Mutating a minibinder against a cupin barrel protein

Our target is a cupin 2 conserved barrel domain-containing protein from Erysipelotrichales, or possibly one domain of it.

Target sequence: MDYINKNSITVDALCGRGLIRAVGKNSCFDSDKMTVGYALYRKEYGIMEPHAHAEETVIITKSVNGYVSWGNDAHHLQRTIALEEGMILHIPENEWHAFHYDEGGCVEIVFIYGQGDNCRPEDNER

The site combines strands and loops, and facing it is a minibinder of 79 residues.

Starting binder sequence: GEFVDLADYPYVSAAVYENEYGDVYAFFRLGDEVYKAEVEQEVPLDGPSVAEVAAVEVDGDEVTAYLELNGQLLEVTAN

The target offers a stretch running from H75 to T80, strand residues Y67, S69 and H100, and loop residues including I47, E49, P50 and E103. Every structure and outcome here is computed by a predictive model, and none is measured in an experiment. We compare each variant with the reference, the best design so far, beginning with the starting sequence. All mutations are in the binder.

1. Does R29→L weaken or strengthen the binder's predicted grip on the target? It weakens it greatly. R29, in the binder's second strand, rests against target Y67, and with leucine there the model cannot place the binder reliably. Arginine is long and can lay its flat, charged tip against an aromatic ring, which leucine probably cannot imitate. The starting design remains the reference.

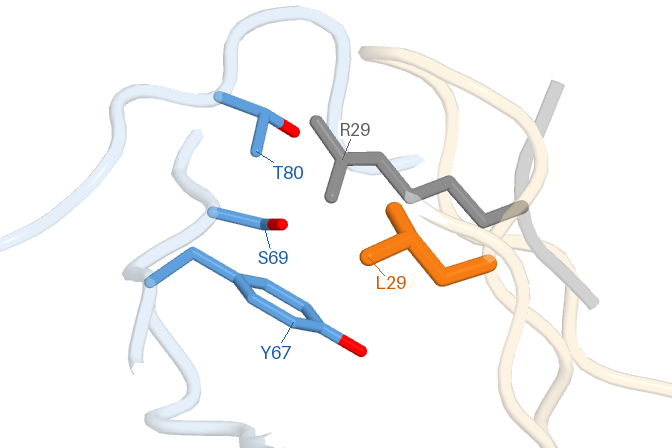
R29→L beside target Y67, S69 and T80, with the old side chain in gray, the new one in orange and target residues in blue. These views use one predicted model apiece and draw its polar contacts as dashes; the text follows the consensus of the predictions, so the two can differ.

2. Is binding gained or reduced with Y17→R and V34→E together? Sharply reduced, in the prediction. Y17, in the first strand, lies against target I47 and E49. V34, in the third, touches target S69 and makes a backbone hydrogen bond with target L77. The variant has no dependable bound arrangement. Both mutations put charge where an uncharged side chain fits, so either could be responsible, and we keep neither.

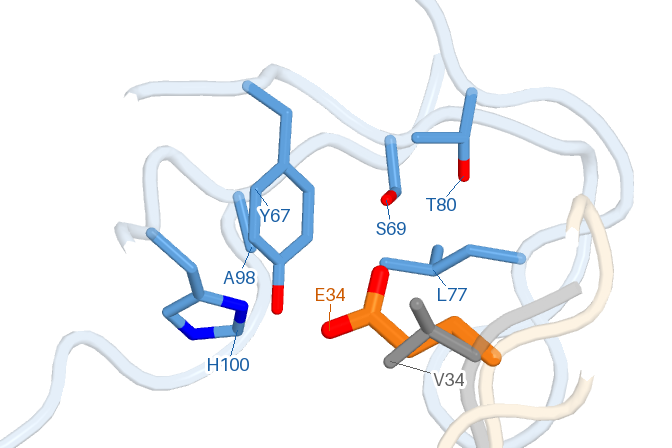
V34→E, with the variant laid onto the reference pose, near target Y67, S69, L77 and H100.

3. Is the variant with N19→R and A78→T an improvement or a regression? A predicted regression. In the first strand, N19 only grazes target E49, whereas arginine forms a salt bridge with it. In the sixth, threonine loses alanine's faint contact with target H75. These contacts do not explain the decline, and we cannot separate the two mutations, but a new salt bridge is evidently no guarantee of progress. The reference stands.

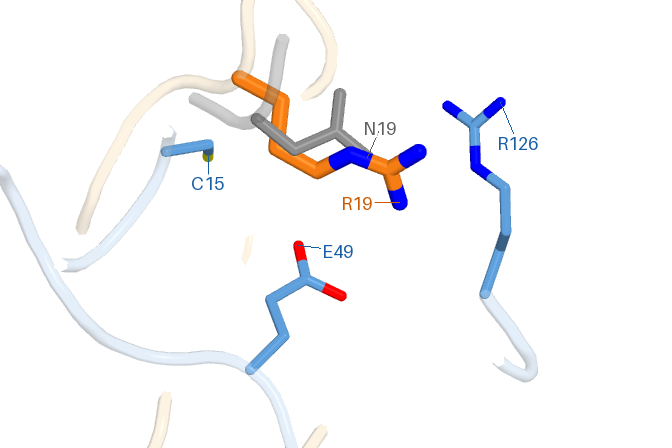
N19→R with target C15, E49 and R126.

4. Does V34→R, on its own, loosen or tighten the modelled grip? It loosens it severely. Valine's contacts with target S69 and L77 give way to an uncertain placement of the whole binder. Valine is compact and well suited to a strand, so this position plausibly has little room for a long, charged side chain. That reading also fits the earlier glutamate variant. We keep valine.

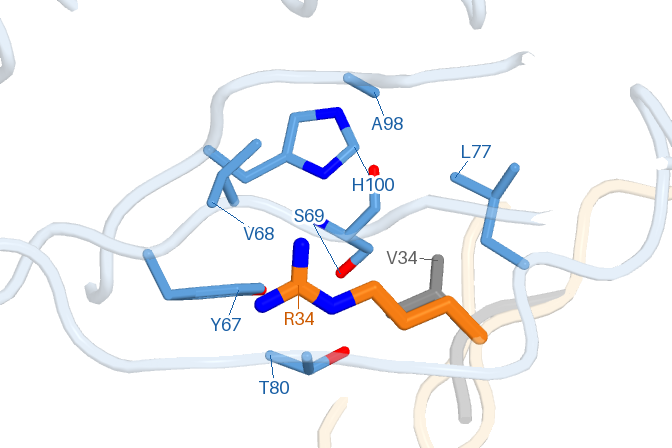
V34→R, with the variant laid onto the reference pose, among target Y67, S69, L77 and H100.

5. Do we gain or lose binding with Y25→R and E33→D? We gain a great deal, by the prediction. In the second strand, Y25 hardly reaches target E49, while arginine lies against it and forms a salt bridge, despite the like charge of target R126 nearby. Binder K36 meanwhile loses its own bridge to that glutamate. In the third strand, the shorter D33 keeps the hydrogen bond and contact with target H76 but leaves target Q78. The new charge pairing is a tempting explanation, although this variant cannot divide the credit. Both mutations enter the new reference.

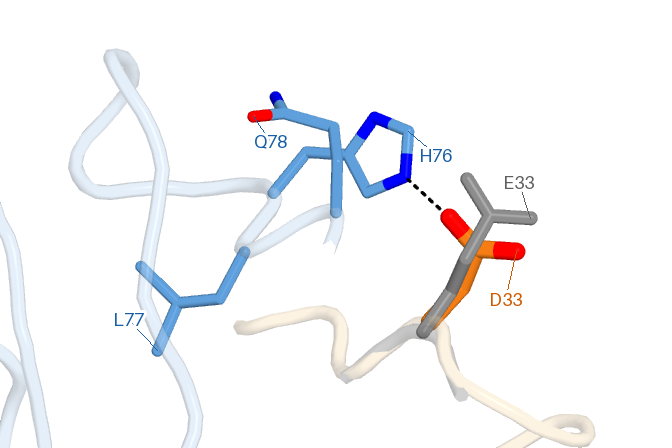
E33→D with target H76, L77 and Q78.

6. Is R25→K an improvement or a regression over this reference? A large predicted regression. Lysine only brushes target E49, so the salt bridge from position 25 disappears, and binder K36 resumes its bridge without making up the loss. Since the charge is unchanged, we infer that arginine's reach and broad hydrogen-bonding tip matter. R25 stays.

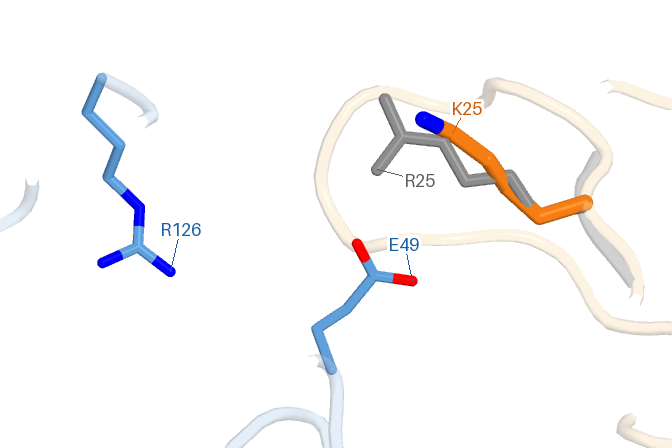
R25→K with target E49 and R126.

7. Do Y17→H and D33→I weaken or strengthen the expected grip? They weaken it greatly. In the reference, Y17 touches target I47 and E49 and hydrogen bonds to the latter, while D33 hydrogen bonds to target H76. The variant yields no trustworthy complex. Histidine has less reach than tyrosine, and isoleucine's side chain cannot hydrogen bond, so either change may hurt. Neither is carried forward.

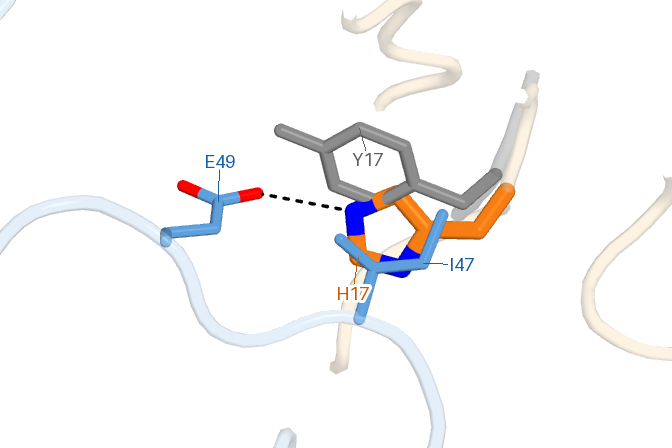
Y17→H with target I47 and E49.

8. Is binding gained or reduced with D32→K and D33→L? It is predicted to fall steeply. Binder D32, in a loop, has a hydrogen bond through the backbone to target T80, and binder D33 bonds to target H76. With both replaced, the model settles on no reliable docking. Removing two neighboring acids changes local charge and perhaps the shape of the turn, but we cannot tell which mutation matters more. We retain both aspartates.

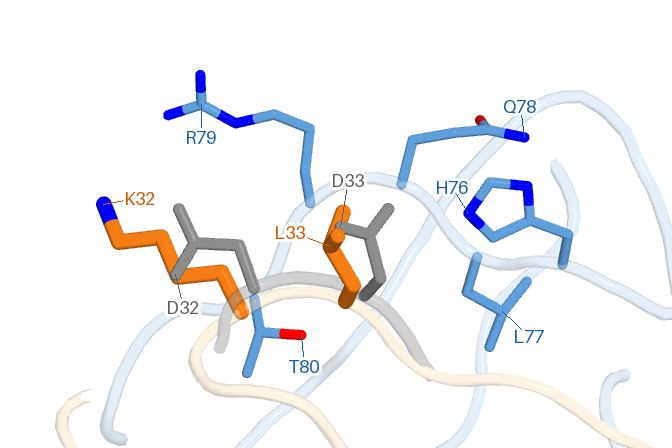
D32→K and D33→L, with the variant laid onto the reference pose, along target H76 to T80.

9. In terms of binding, is K36→L an improvement or a regression? A predicted improvement. In the reference, this third-strand lysine touches target H75 and bonds to its backbone, but has no salt bridge to target E49. Leucine preserves both interactions and adds contact with target P50. The gain may come from that added contact, from shedding a charge with no target partner, or from both. L36 joins the reference.

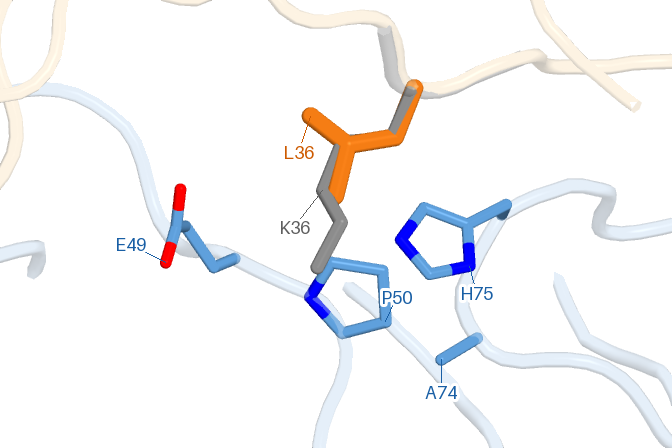
K36→L with target E49, P50, A74 and H75.

10. Does Y35→N weaken or strengthen the computed grip? It weakens it. Y35, also in the third strand, lies against target H76 and hydrogen bonds to it, whereas asparagine keeps only the contact. Elsewhere, binder F27 loses touch with target E49, and binder D32 loses a backbone-to-backbone bond with target T80. Tyrosine seems to help seat the surrounding interface, and we keep it.

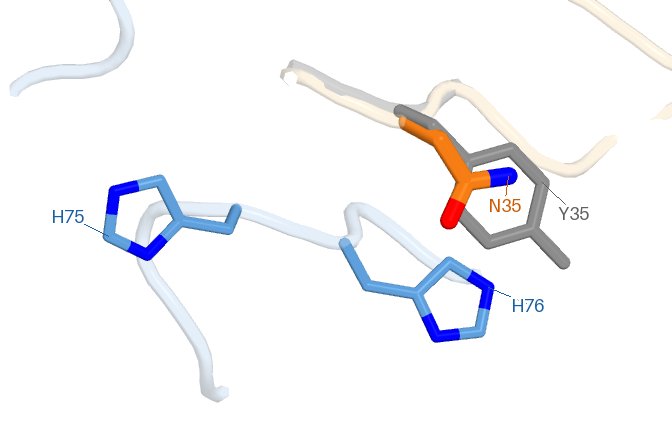
Y35→N with target H75 and H76.

11. Is binding gained or reduced with Y21→D? Neither, as predicted binding is about the same. This loop tyrosine leans on target R126, while aspartate makes no lasting target contact, despite a charge that could attract arginine. The original contact therefore appears dispensable. The reference is unchanged.

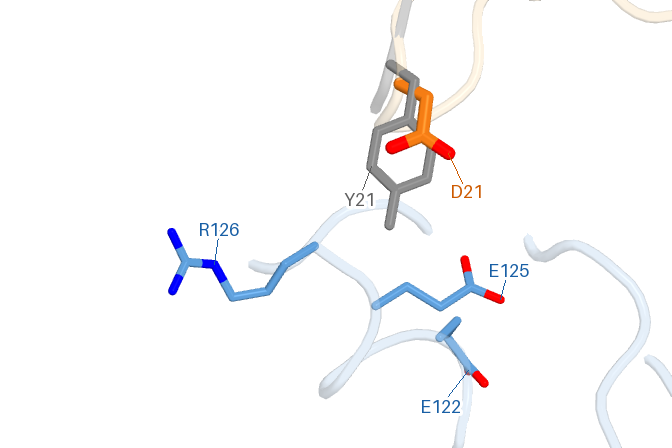
Y21→D with target E122, E125 and R126.

12. Is V50→W a step forward or back from the reference? A step forward in predicted binding. The loop valine scarcely meets target E103. Tryptophan reaches target K43, I47, Y101, D102 and E103, and hydrogen bonds to the backbone of that Y101. Binder P48 gains contact with target K43, and binder D32 gains a backbone bond with target R79, though binder F27 lets go of target E49 and P50. The large ring, with its hydrogen bond donor, probably fills space that valine leaves empty. This variant becomes the reference.

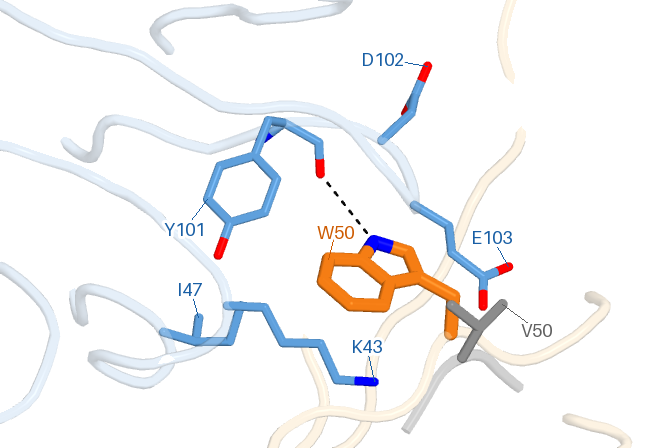
V50→W with target K43, I47, Y101, D102 and E103.

13. Does L36→N loosen or tighten the grip? Neither, since the modelled grip is essentially unchanged. Asparagine keeps the contact with target P50 and the backbone bond to target H75, but no longer rests against that histidine. Binder R25 also loses its close packing with target E49. Because a polar residue serves about as well, leucine's advantage over lysine is unlikely to come from hydrophobicity alone. We stay with L36.

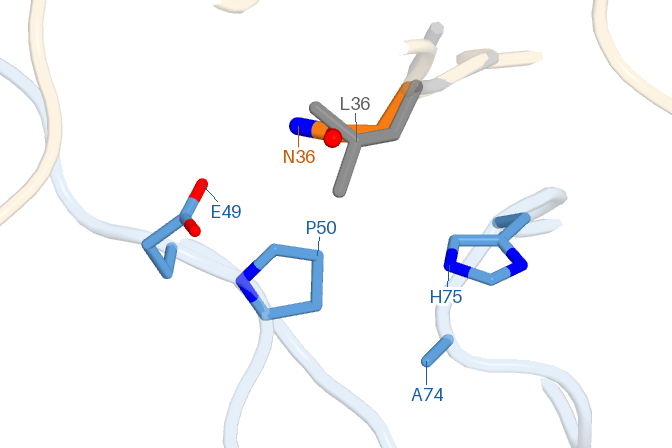
L36→N with target E49, P50, A74 and H75.

14. Do we gain or lose binding with P44→D? Neither, for the prediction hardly moves. This loop position makes no steady contact with the target as either proline or aspartate, which probably explains why it tolerates such different chemistry. The reference keeps proline.

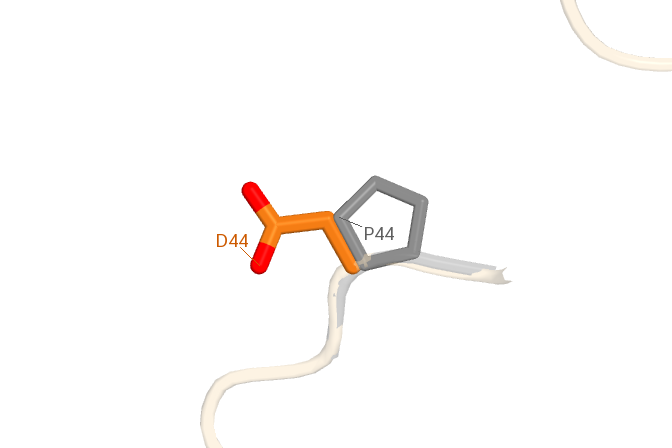
P44→D, with no target residue close enough to be drawn.

15. Is the W50→M variant an improvement or a regression? A predicted regression. Of tryptophan's contacts, methionine retains only target E103. The hydrogen bond to target Y101 goes, as does binder P48's contact with target K43. A flexible hydrophobic chain apparently cannot replace a broad ring that also donates a hydrogen bond. W50 stays.

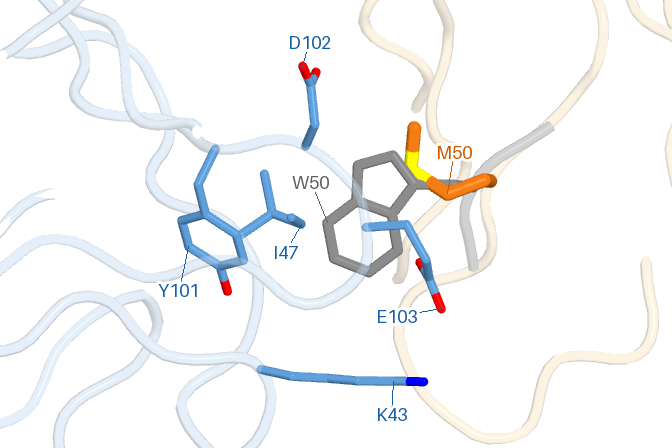
W50→M with target K43, I47, Y101, D102 and E103.

16. Does D33→P weaken or strengthen the predicted grip? It weakens it. Proline touches target Q78 but gives up aspartate's contact and hydrogen bond with target H76, and binder D32 loses its backbone bond to target R79. Proline has no polar side chain and restricts the backbone, so it may both remove an interaction and disturb the strand pairing. We keep D33.

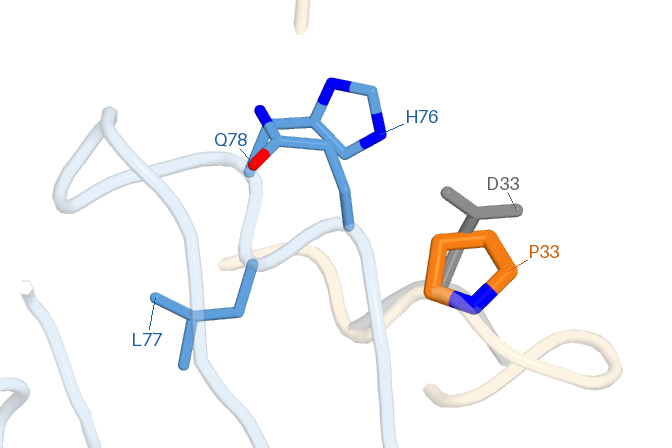
D33→P with target H76, L77 and Q78.

The best design overall is variant 12, which carries Y25→R, E33→D, K36→L and V50→W. It is predicted to bind far better than the start, and its interface is modelled with confidence.

Final binder sequence: GEFVDLADYPYVSAAVYENEYGDVRAFFRLGDDVYLAEVEQEVPLDGPSWAEVAAVEVDGDEVTAYLELNGQLLEVTAN

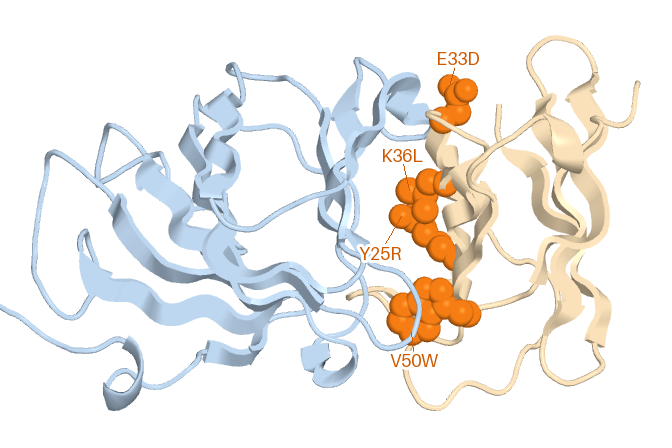
The whole final complex, with the target in pale blue, the binder in pale orange and the side chains that differ from the start as orange spheres.

What, then, does this target want from a binder? The predictions favor a backbone that pairs binder positions 32 to 36 with target H75 to T80. Along it, they favor a compact valine at 34, with aspartate at 33 and tyrosine at 35 hydrogen bonding to target H76. At 36 they favor an uncharged residue that reaches target P50, and leucine and asparagine serve about equally.

Around that strand, they favor arginine at binder position 25 to pair with target E49, arginine at 29 against target Y67, and tryptophan at 50 to span target K43, I47 and Y101 to E103. Binder Y17, F27 and P48 also cover target I47, although no variant isolates their contributions. Binder positions 21 and 44 accept aspartate with little effect.

The predictions argue against lysine at binder position 25, leucine at 29, proline at 33, long charged side chains at 34, asparagine at 35, and valine or methionine at 50. Hydrophobic replacements at 33 are suspect too, although leucine and isoleucine appear there only alongside other mutations.